Human Tie-1 is an endothelial receptor tyrosine kinase, and the target here is one of its fibronectin type-III domains. The site combines proline-rich loops with neighbouring strands that carry both hydrophobic and basic side chains. The binder is a helical miniprotein of 83 residues.

Target sequence: PPVPLAAPRLLTKQSRQLVVSPLVSFSGDGPISTVRLHYRPQDSTMDWSTIVVDPSENVTLMNLRPKTGYSVRVQLSRPGEGGEGAWGPPTLMTTDCPEP

Starting binder: SEVRRAVRIYEREARELLREARRNIRQGKRDNAQDLLNQVRADERAVREHIKSQGGKISKKDRARLIRVAREVARVDRELARH

A model of the two together, with the target as the first chain:
Amino acid sequence: PPVPLAAPRLLTKQSRQLVVSPLVSFSGDGPISTVRLHYRPQDSTMDWSTIVVDPSENVTLMNLRPKTGYSVRVQLSRPGEGGEGAWGPPTLMTTDCPEP
Amino acid sequence: SEVRRAVRIYEREARELLREARRNIRQGKRDNAQDLLNQVRADERAVREHIKSQGGKISKKDRARLIRVAREVARVDRELARH
Repeated sequence: PPVPLAAPRLLTKQSRQLVVSPLVSFSGDGPISTVRLHYRPQDSTMDWSTIVVDPSENVTLMNLRPKTGYSVRVQLSRPGEGGEGAWGPPTLMTTDCPEP
Repeated sequence: SEVRRAVRIYEREARELLREARRNIRQGKRDNAQDLLNQVRADERAVREHIKSQGGKISKKDRARLIRVAREVARVDRELARH
């Protein structure tokens, strides 16, 4: 199974949205068929919000709170049974201040 | 080896992120630079966890690579603090 060697990349930030590139460098064999992305406010005890994404696409996290840090991590999966890899490290991504 | 490859990938990607962080510092974009530093720190955790999962052994050359990146991170962090 694939092991992420990096955290997901922040491409663009706005006050209530984050655009993230979910496919990260990994150890182990590919190809990667699916990426699962977790996010939640930093220091939150909430369950993770989950998005399942195509590894070839960017993902937009929407309806976020402004000026708020979000912990974000990804899991890569190969096709077929037993293809799910381990979750990678979370990284902090912070939305912009509210726009006037 | 798996470890050597992982360390080389980390070094390359971390250095790219640090270059971008320094550009953002020069442009006065402190929040962006901090985000990039956070990314490098997260990537370091990932590579260290991978090394641990492979038995924890690392060559002197690969250790030196990690140390060099860590020094660069500290340098950029200090630059950011001055702004």

All structures and binding effects here are model predictions, and experiments might show something different.

At the start, the binder's first helix runs from Glu2, beside target Ser27, to Glu13 and Leu17, at target Arg9. Its second helix stretches from target Lys13 to Leu5 and Pro89. Every mutation is in the binder, and each trial is made on the best design so far, the parent.

Trial 1 evaluates p.Glu13Asp, p.Leu17His, p.Ala42Val and p.Ala46Glu. This binder is predicted to bind far more weakly than the parent. It cannot be placed reliably, so we must reason from the old contacts. A shorter aspartate may miss Glu13's salt bridge to target Arg9 and hydrogen bond to Ser25, while Glu46 brings charge to where alanine meets target Leu5 and Pro89. No single mutation can be blamed.

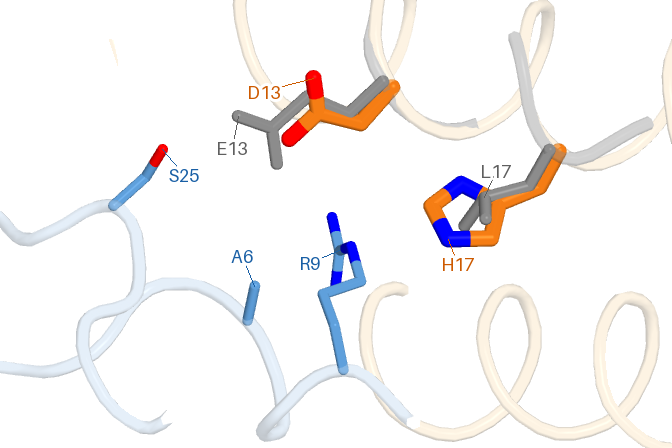
The p.Glu13Asp and p.Leu17His mutations are overlaid on the parent's pose, with old side chains gray, new ones orange and target Ala6, Arg9 and Ser25 blue. In every panel, a dashed line is a polar contact in that particular model; the description keeps to bonds found in a majority of the models.

In trial 2, the p.Leu17Phe and p.Asn32Gln variant, predicted recognition is far poorer than in the parent. Leu17 rests against target Arg9, and Asn32 hydrogen-bonds to target Lys13. Both replacements keep the general chemistry but add size, which may spoil the fit, though no trustworthy complex emerges to show it.

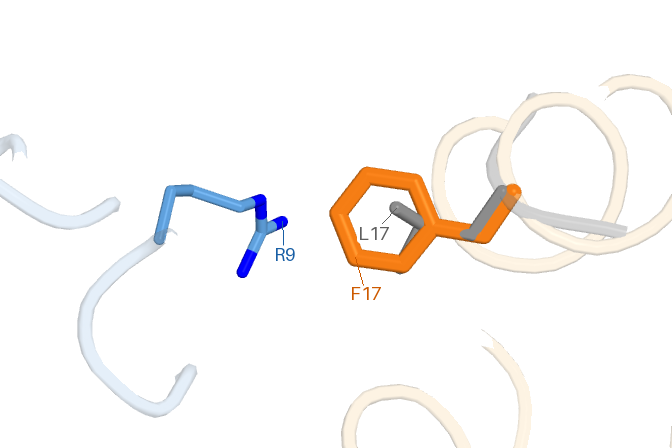
The p.Leu17Phe mutation is overlaid on the parent's pose beside target Arg9.

Were the binder to take on p.Asn32Glu, p.Asn38Gln, p.Gln39Asn and p.Val47Leu, as in trial 3, the expected result would be a large loss of binding. These second-helix changes involve Asn32's bond to target Lys13 and Gln39's bonds to the target backbone at Ala7 and Pro8. The new arrangement is uncertain, and the effects cannot be separated.

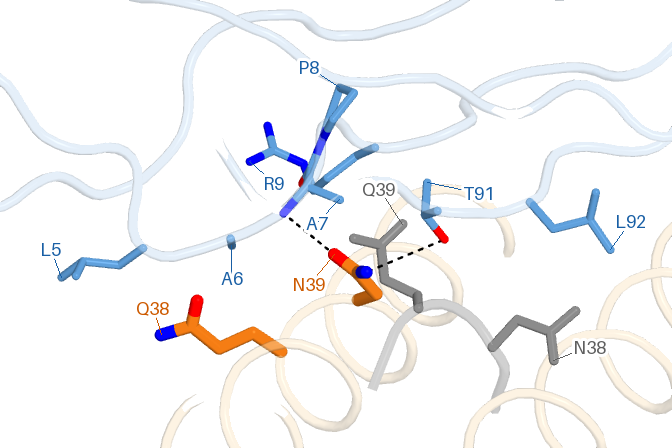
The p.Gln39Asn and p.Asn38Gln mutations appear with target Ala7, Pro8, Arg9, Thr91 and Leu92.

Trial 4 tests p.Glu13Ser, p.Asn38Trp, p.Arg45Val and p.His50Asn. Modelled binding is far weaker than the parent's, with no dependable placement. Serine cannot keep Glu13's salt bridge to target Arg9, nor can valine copy Arg45's hydrogen bond to the backbone of target Pro90. Either loss could contribute.

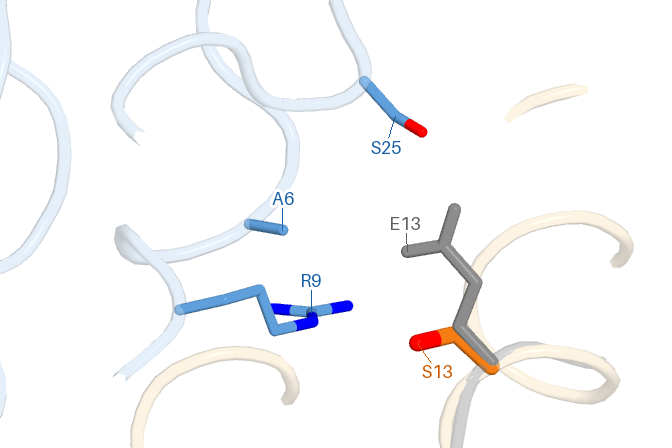
The p.Glu13Ser mutation is superposed on the parent's pose near target Ala6, Arg9 and Ser25.

With p.Ile9Tyr alone, in trial 5, computed recognition is much poorer. Ile9, on the first helix, only grazes target Leu5 and Ser25. The variant's position is unresolved, but I suspect there is too little room for a ring.

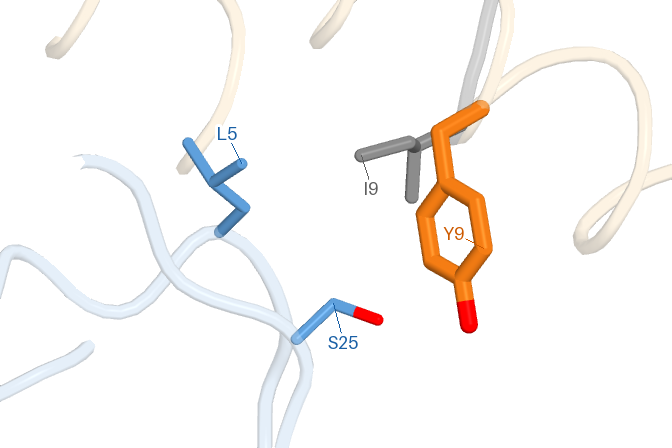
The p.Ile9Tyr mutation is overlaid on the parent's pose with target Leu5 and Ser25.

Taking on p.Glu2Thr in trial 6 would, by prediction, cost a great deal of binding. Glu2 hydrogen-bonds to target Ser27 from the tip of the first helix, and threonine may be too short to follow. That contact hardly explains why the whole placement becomes uncertain.

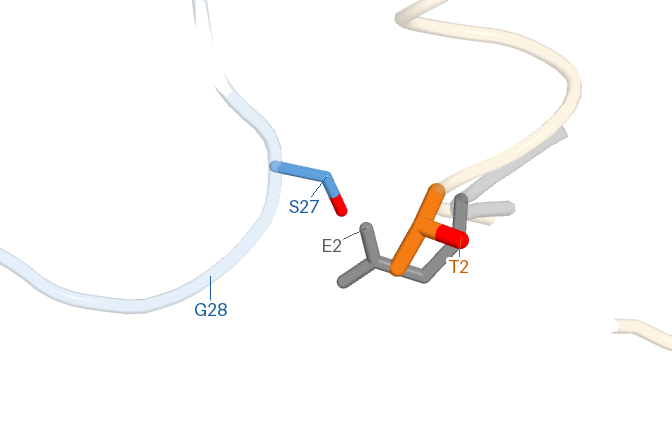
The p.Glu2Thr mutation is laid onto the parent's pose beside target Ser27 and Gly28.

Trial 7 evaluates p.Glu2Asn, p.Ile9Tyr, p.Asp43Leu and p.Ala46Leu. This binder is expected to bind far more weakly, and it finds no convincing orientation. Tyr9 is already damaging alone. Leucine also cannot supply Asp43's salt bridge to target Arg9 or its hydrogen bond to the backbone of target Ala7.

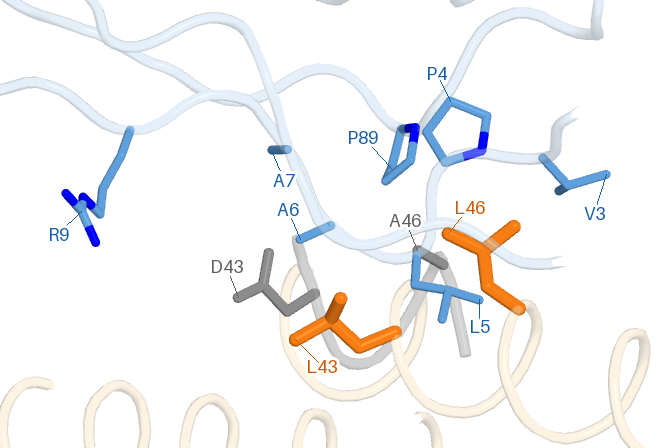
The p.Ala46Leu and p.Asp43Leu mutations appear with target Leu5, Ala6, Ala7, Arg9 and Pro89.

In trial 8, the p.Asp31Ser variant, predicted recognition is improved over the parent. Asp31, early in the second helix, merely brushes target Lys13, whereas serine hydrogen-bonds to it, and binder Asp35 now lies against that lysine too. An acid looks like the natural partner for lysine, but a small hydroxyl apparently has the better geometry. This design becomes the parent.

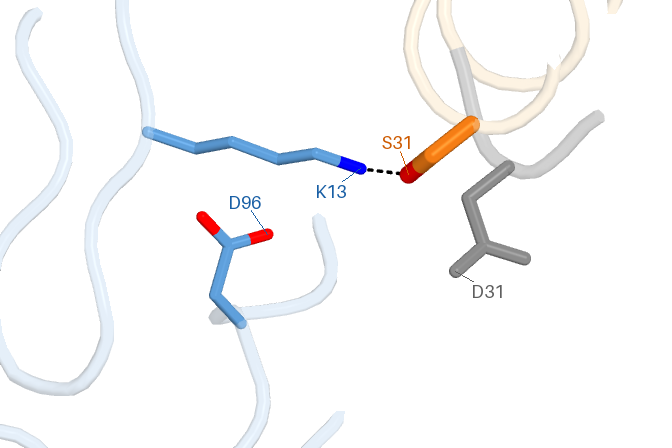
The p.Asp31Ser mutation is shown with target Lys13 and Asp96.

Were this parent to acquire p.Glu2Ile, p.Ala6Ser, p.Leu17Glu and p.Gln39Ser, as in trial 9, modelled binding would fall sharply. Isoleucine cannot keep the side-chain bond to target Ser27, and polar groups replace binder Ala6 and Leu17, which lean on target Leu5 and Arg9 respectively. Without a reliable complex, these remain possible causes.

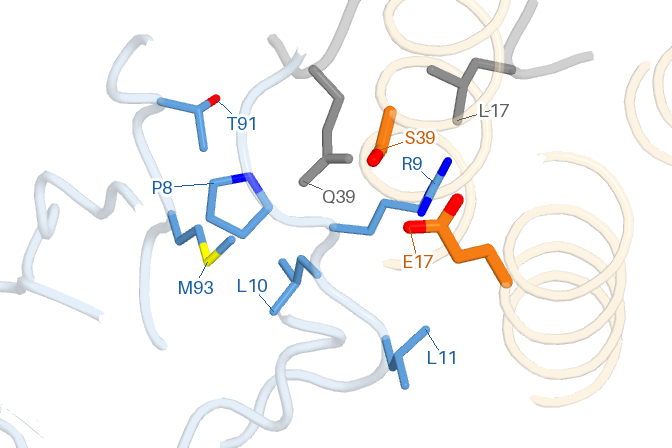
The p.Gln39Ser and p.Leu17Glu mutations appear with target Pro8, Arg9, Leu10 and Thr91.

Trial 10 tests p.Glu13Thr, p.Asp35Asn, p.Gln39Glu and p.Ala46Gln. Predicted binding is far weaker, and the orientation is unsettled. The binder gives up the acids that pair with target Arg9 and Lys13, and the new acid at position 39 seemingly does not compensate.

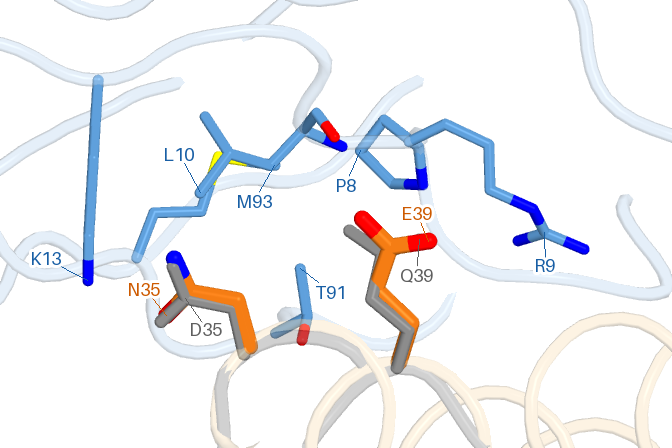
The p.Gln39Glu and p.Asp35Asn mutations are overlaid on the parent's pose with target Pro8, Arg9, Leu10 and Lys13.

In trial 11, with p.Glu2Ser, p.Arg5Val, p.Glu13Ile and p.Ser31Ala, computed recognition is far poorer. In the parent these side chains hydrogen-bond to target Ser27, the Phe26 backbone, Ser25 and Lys13, respectively. Disturbing such widely spread polar contacts may be why no credible complex forms.

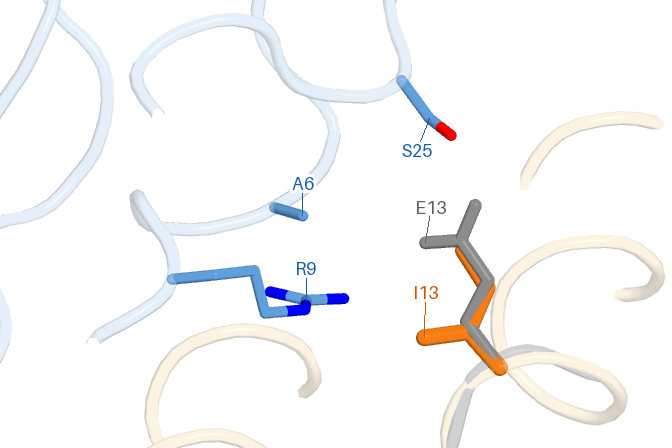
The p.Glu13Ile mutation is superposed on the parent's pose near target Ala6, Arg9 and Ser25.

Adopting p.Arg5Leu, p.Asn38Val, p.Gln39Ala and p.Val47Thr in trial 12 would bring a large predicted loss of binding. Asn38 and Val47 touch the target only lightly, but Arg5 and Gln39 bond to its backbone at Phe26 and Pro8. Their nonpolar replacements cannot, a plausible cause that the uncertain model leaves unconfirmed.

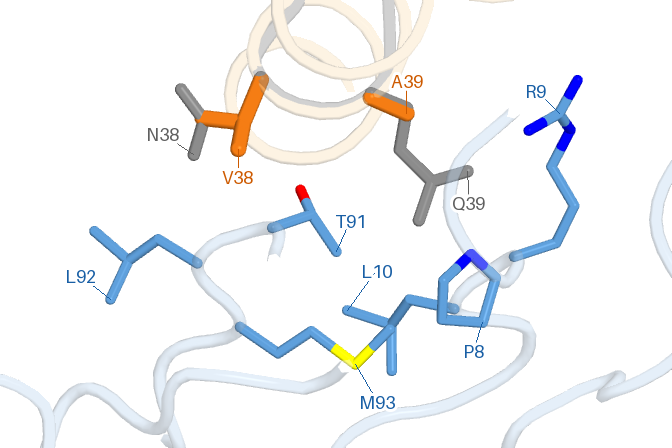
The p.Gln39Ala and p.Asn38Val mutations are laid onto the parent's pose with target Pro8, Arg9, Thr91 and Leu92.

Trial 13 evaluates p.Ala42Pro and p.Asp43Thr. This binder is computed to bind far more weakly. Pro42 loses alanine's seat on target Thr91 and just skims Pro89 and Pro90. Thr43 stays against target Ala6 but drops the bond to Ala7 and the salt bridge to Arg9. Binder Gln39 and Ala6 also lose their holds, despite new contacts from binder Ile9 and His50. Proline may distort the helix, although its effect is not isolated.

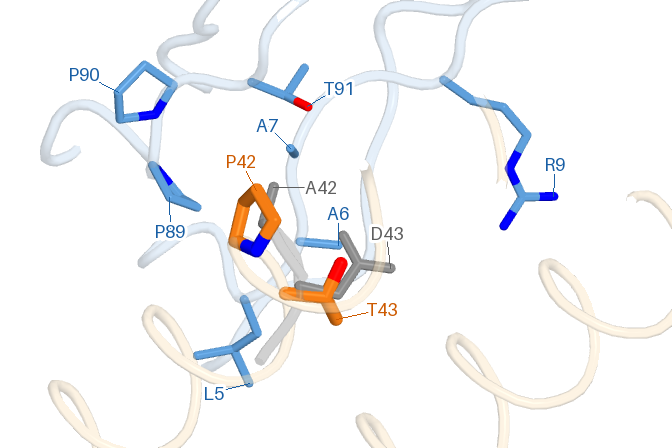
The p.Asp43Thr and p.Ala42Pro mutations appear with target Ala6, Ala7, Arg9, Pro89, Pro90 and Thr91.

In trial 14, the p.Ser53Arg and p.Ala64Gln variant, predicted recognition is about equal to the parent's. Neither original residue has a lasting contact with Tie-1. Arg53 just reaches target Val3, Gln64 on the third helix stays unengaged, and binder Gln39 loses its bond to target Pro8. The parent is kept.

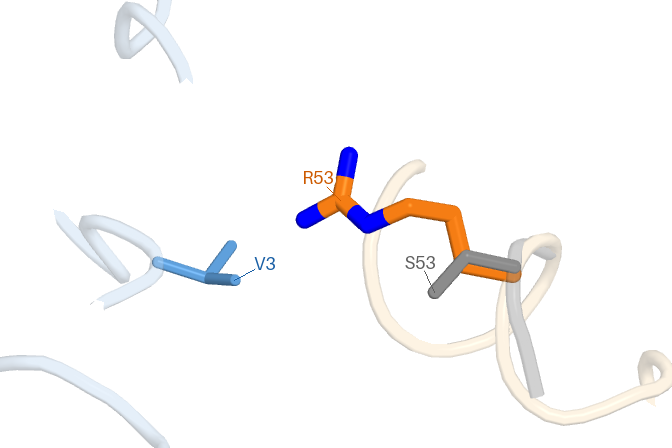
The p.Ser53Arg mutation is shown with target Val3.

Were the binder to take on p.Gln39Met, as in trial 15, expected binding would drop steeply. Gln39 lies against target Arg9 and bonds to the Pro8 backbone. Methionine is similar in length but lacks the amide, suggesting that polarity matters here, though its own contacts cannot be assigned.

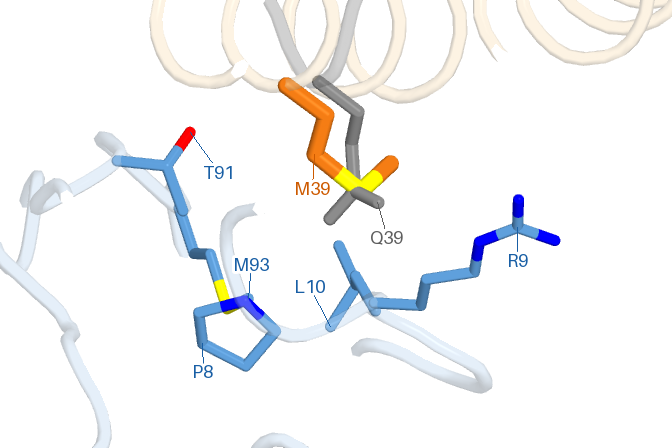
The p.Gln39Met mutation appears with target Pro8, Arg9, Leu10, Thr91 and Met93.

Trial 16 tests p.Ile9Trp and p.Ala42Ile. This binder is predicted to bind far more weakly and has no well-defined position. Tryptophan echoes the earlier tyrosine near target Leu5, while isoleucine adds branched bulk where alanine meets target Thr91. Crowding at either spot is plausible.

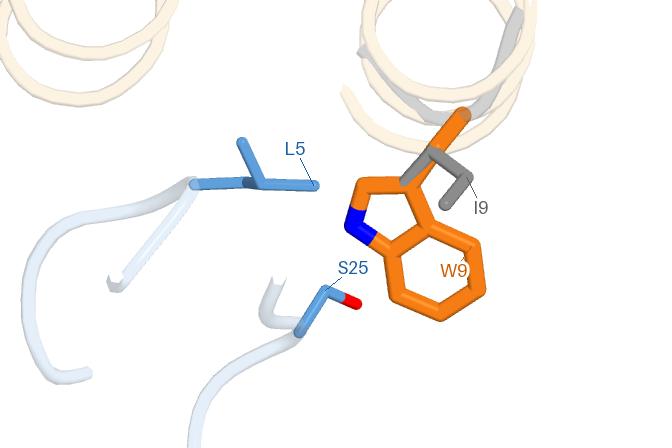
The p.Ile9Trp mutation is overlaid on the parent's pose with target Leu5 and Ser25.

In trial 17, the p.Gln39Asn and p.Arg45Gln variant, modelled recognition is greatly improved. Asn39 remains against target Arg9, gives up the Pro8 bond and hydrogen-bonds through its own backbone to target Thr91. Gln45 loses arginine's bond to target Pro90 and only brushes Pro89. Meanwhile binder Ala42 gains target Pro89, and binder Asp35 trades close packing with target Lys13 for a bond to the Thr94 backbone.

Shorter side chains may let the helix settle closer to this strand. Neither mutation earns the credit alone, and Asn39 also appears in the unsuccessful trial 3, so its companions matter. Both are carried forward.

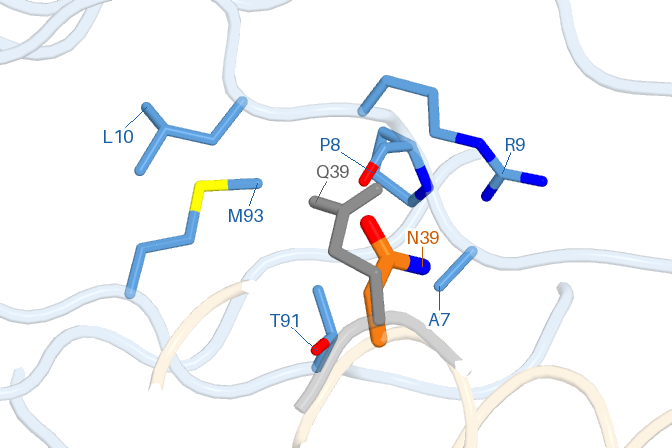
The p.Gln39Asn mutation is shown with target Ala7, Pro8, Arg9 and Thr91.

Reverting with p.Ser31Asp in trial 18 would give a predicted loss of binding. Aspartate abandons serine's bond to target Lys13 for a salt bridge with target Lys67. Binder Asp35 loses its contact with target Leu10 and its salt bridge to Lys13, and binder Asn38 its bond to target Leu92. New hydrogen bonds from binder Asn32, Asp35 and His50 apparently do not repay this, so Ser31 stays.

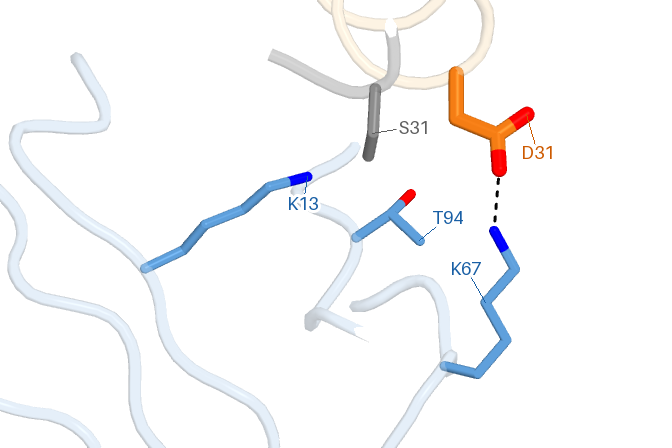
The p.Ser31Asp mutation appears with target Lys13, Lys67 and Thr94.

Trial 19 evaluates p.Gln45Leu, p.Glu49Arg, p.His50Phe and p.Ser53Ala. This binder is predicted to bind more strongly than the parent. Leu45 sits against target Pro89, although binder Ala42 loses that contact. Phe50 spreads across target Val3, Leu5 and Ser27, where histidine meets only Leu5. Arg49 makes a glancing approach to target Pro89, and Ala53 remains unengaged. Better coverage of this largely hydrophobic patch is the likely reason, but no mutation is isolated, and all four are kept.

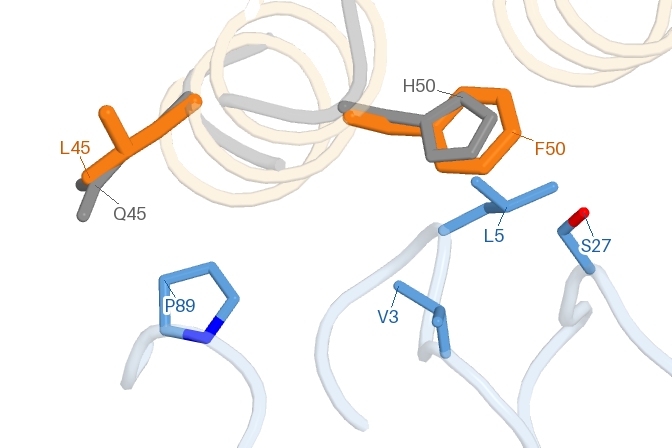
The p.His50Phe and p.Gln45Leu mutations appear with target Val3, Leu5, Ser27 and Pro89.

The best design overall therefore carries p.Asp31Ser, p.Gln39Asn, p.Arg45Leu, p.Glu49Arg, p.His50Phe and p.Ser53Ala. It is predicted to bind far better than the start, with a confidently modelled interface.

Final binder: SEVRRAVRIYEREARELLREARRNIRQGKRSNAQDLLNNVRADELAVRRFIKAQGGKISKKDRARLIRVAREVARVDRELARH

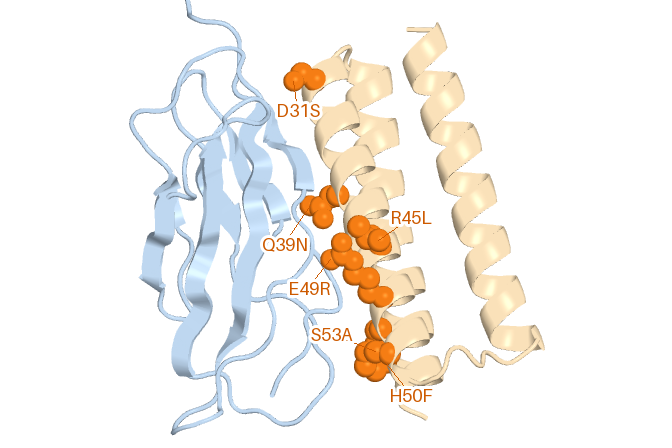
The final complex shows Tie-1 in pale blue and the binder in pale orange, with side chains that differ from the start as orange spheres.

For this target, the predictions favor a second helix that is polar through its start and middle and hydrophobic further along. Binder Ser31 offers a hydroxyl and Asp35 an acid to target Lys13. Binder Asn38, Asn39 and Asp43 supply short polar groups for the target backbone at Leu92 and Ala7, while the asparagines' own backbones bond to target Thr91. Small Ala42 and Ala46 then fit against target Thr91, Leu5 and Pro89, and binder Leu45 and Phe50 cover the target patch of Pro89, Val3 and Leu5.

On the first helix, the favored design retains Glu2 and Arg5 for the target loop at Ser27 and Phe26, Ala6 against target Leu5, and Glu13 with Leu17 at target Arg9. Single mutations argue against threonine at binder position 2, tyrosine at 9, aspartate at 31 and methionine at 39. Combined mutations suggest, less firmly, avoiding bulk or proline at 42, larger residues at 46, and loss of the acids at 13, 35 and 43.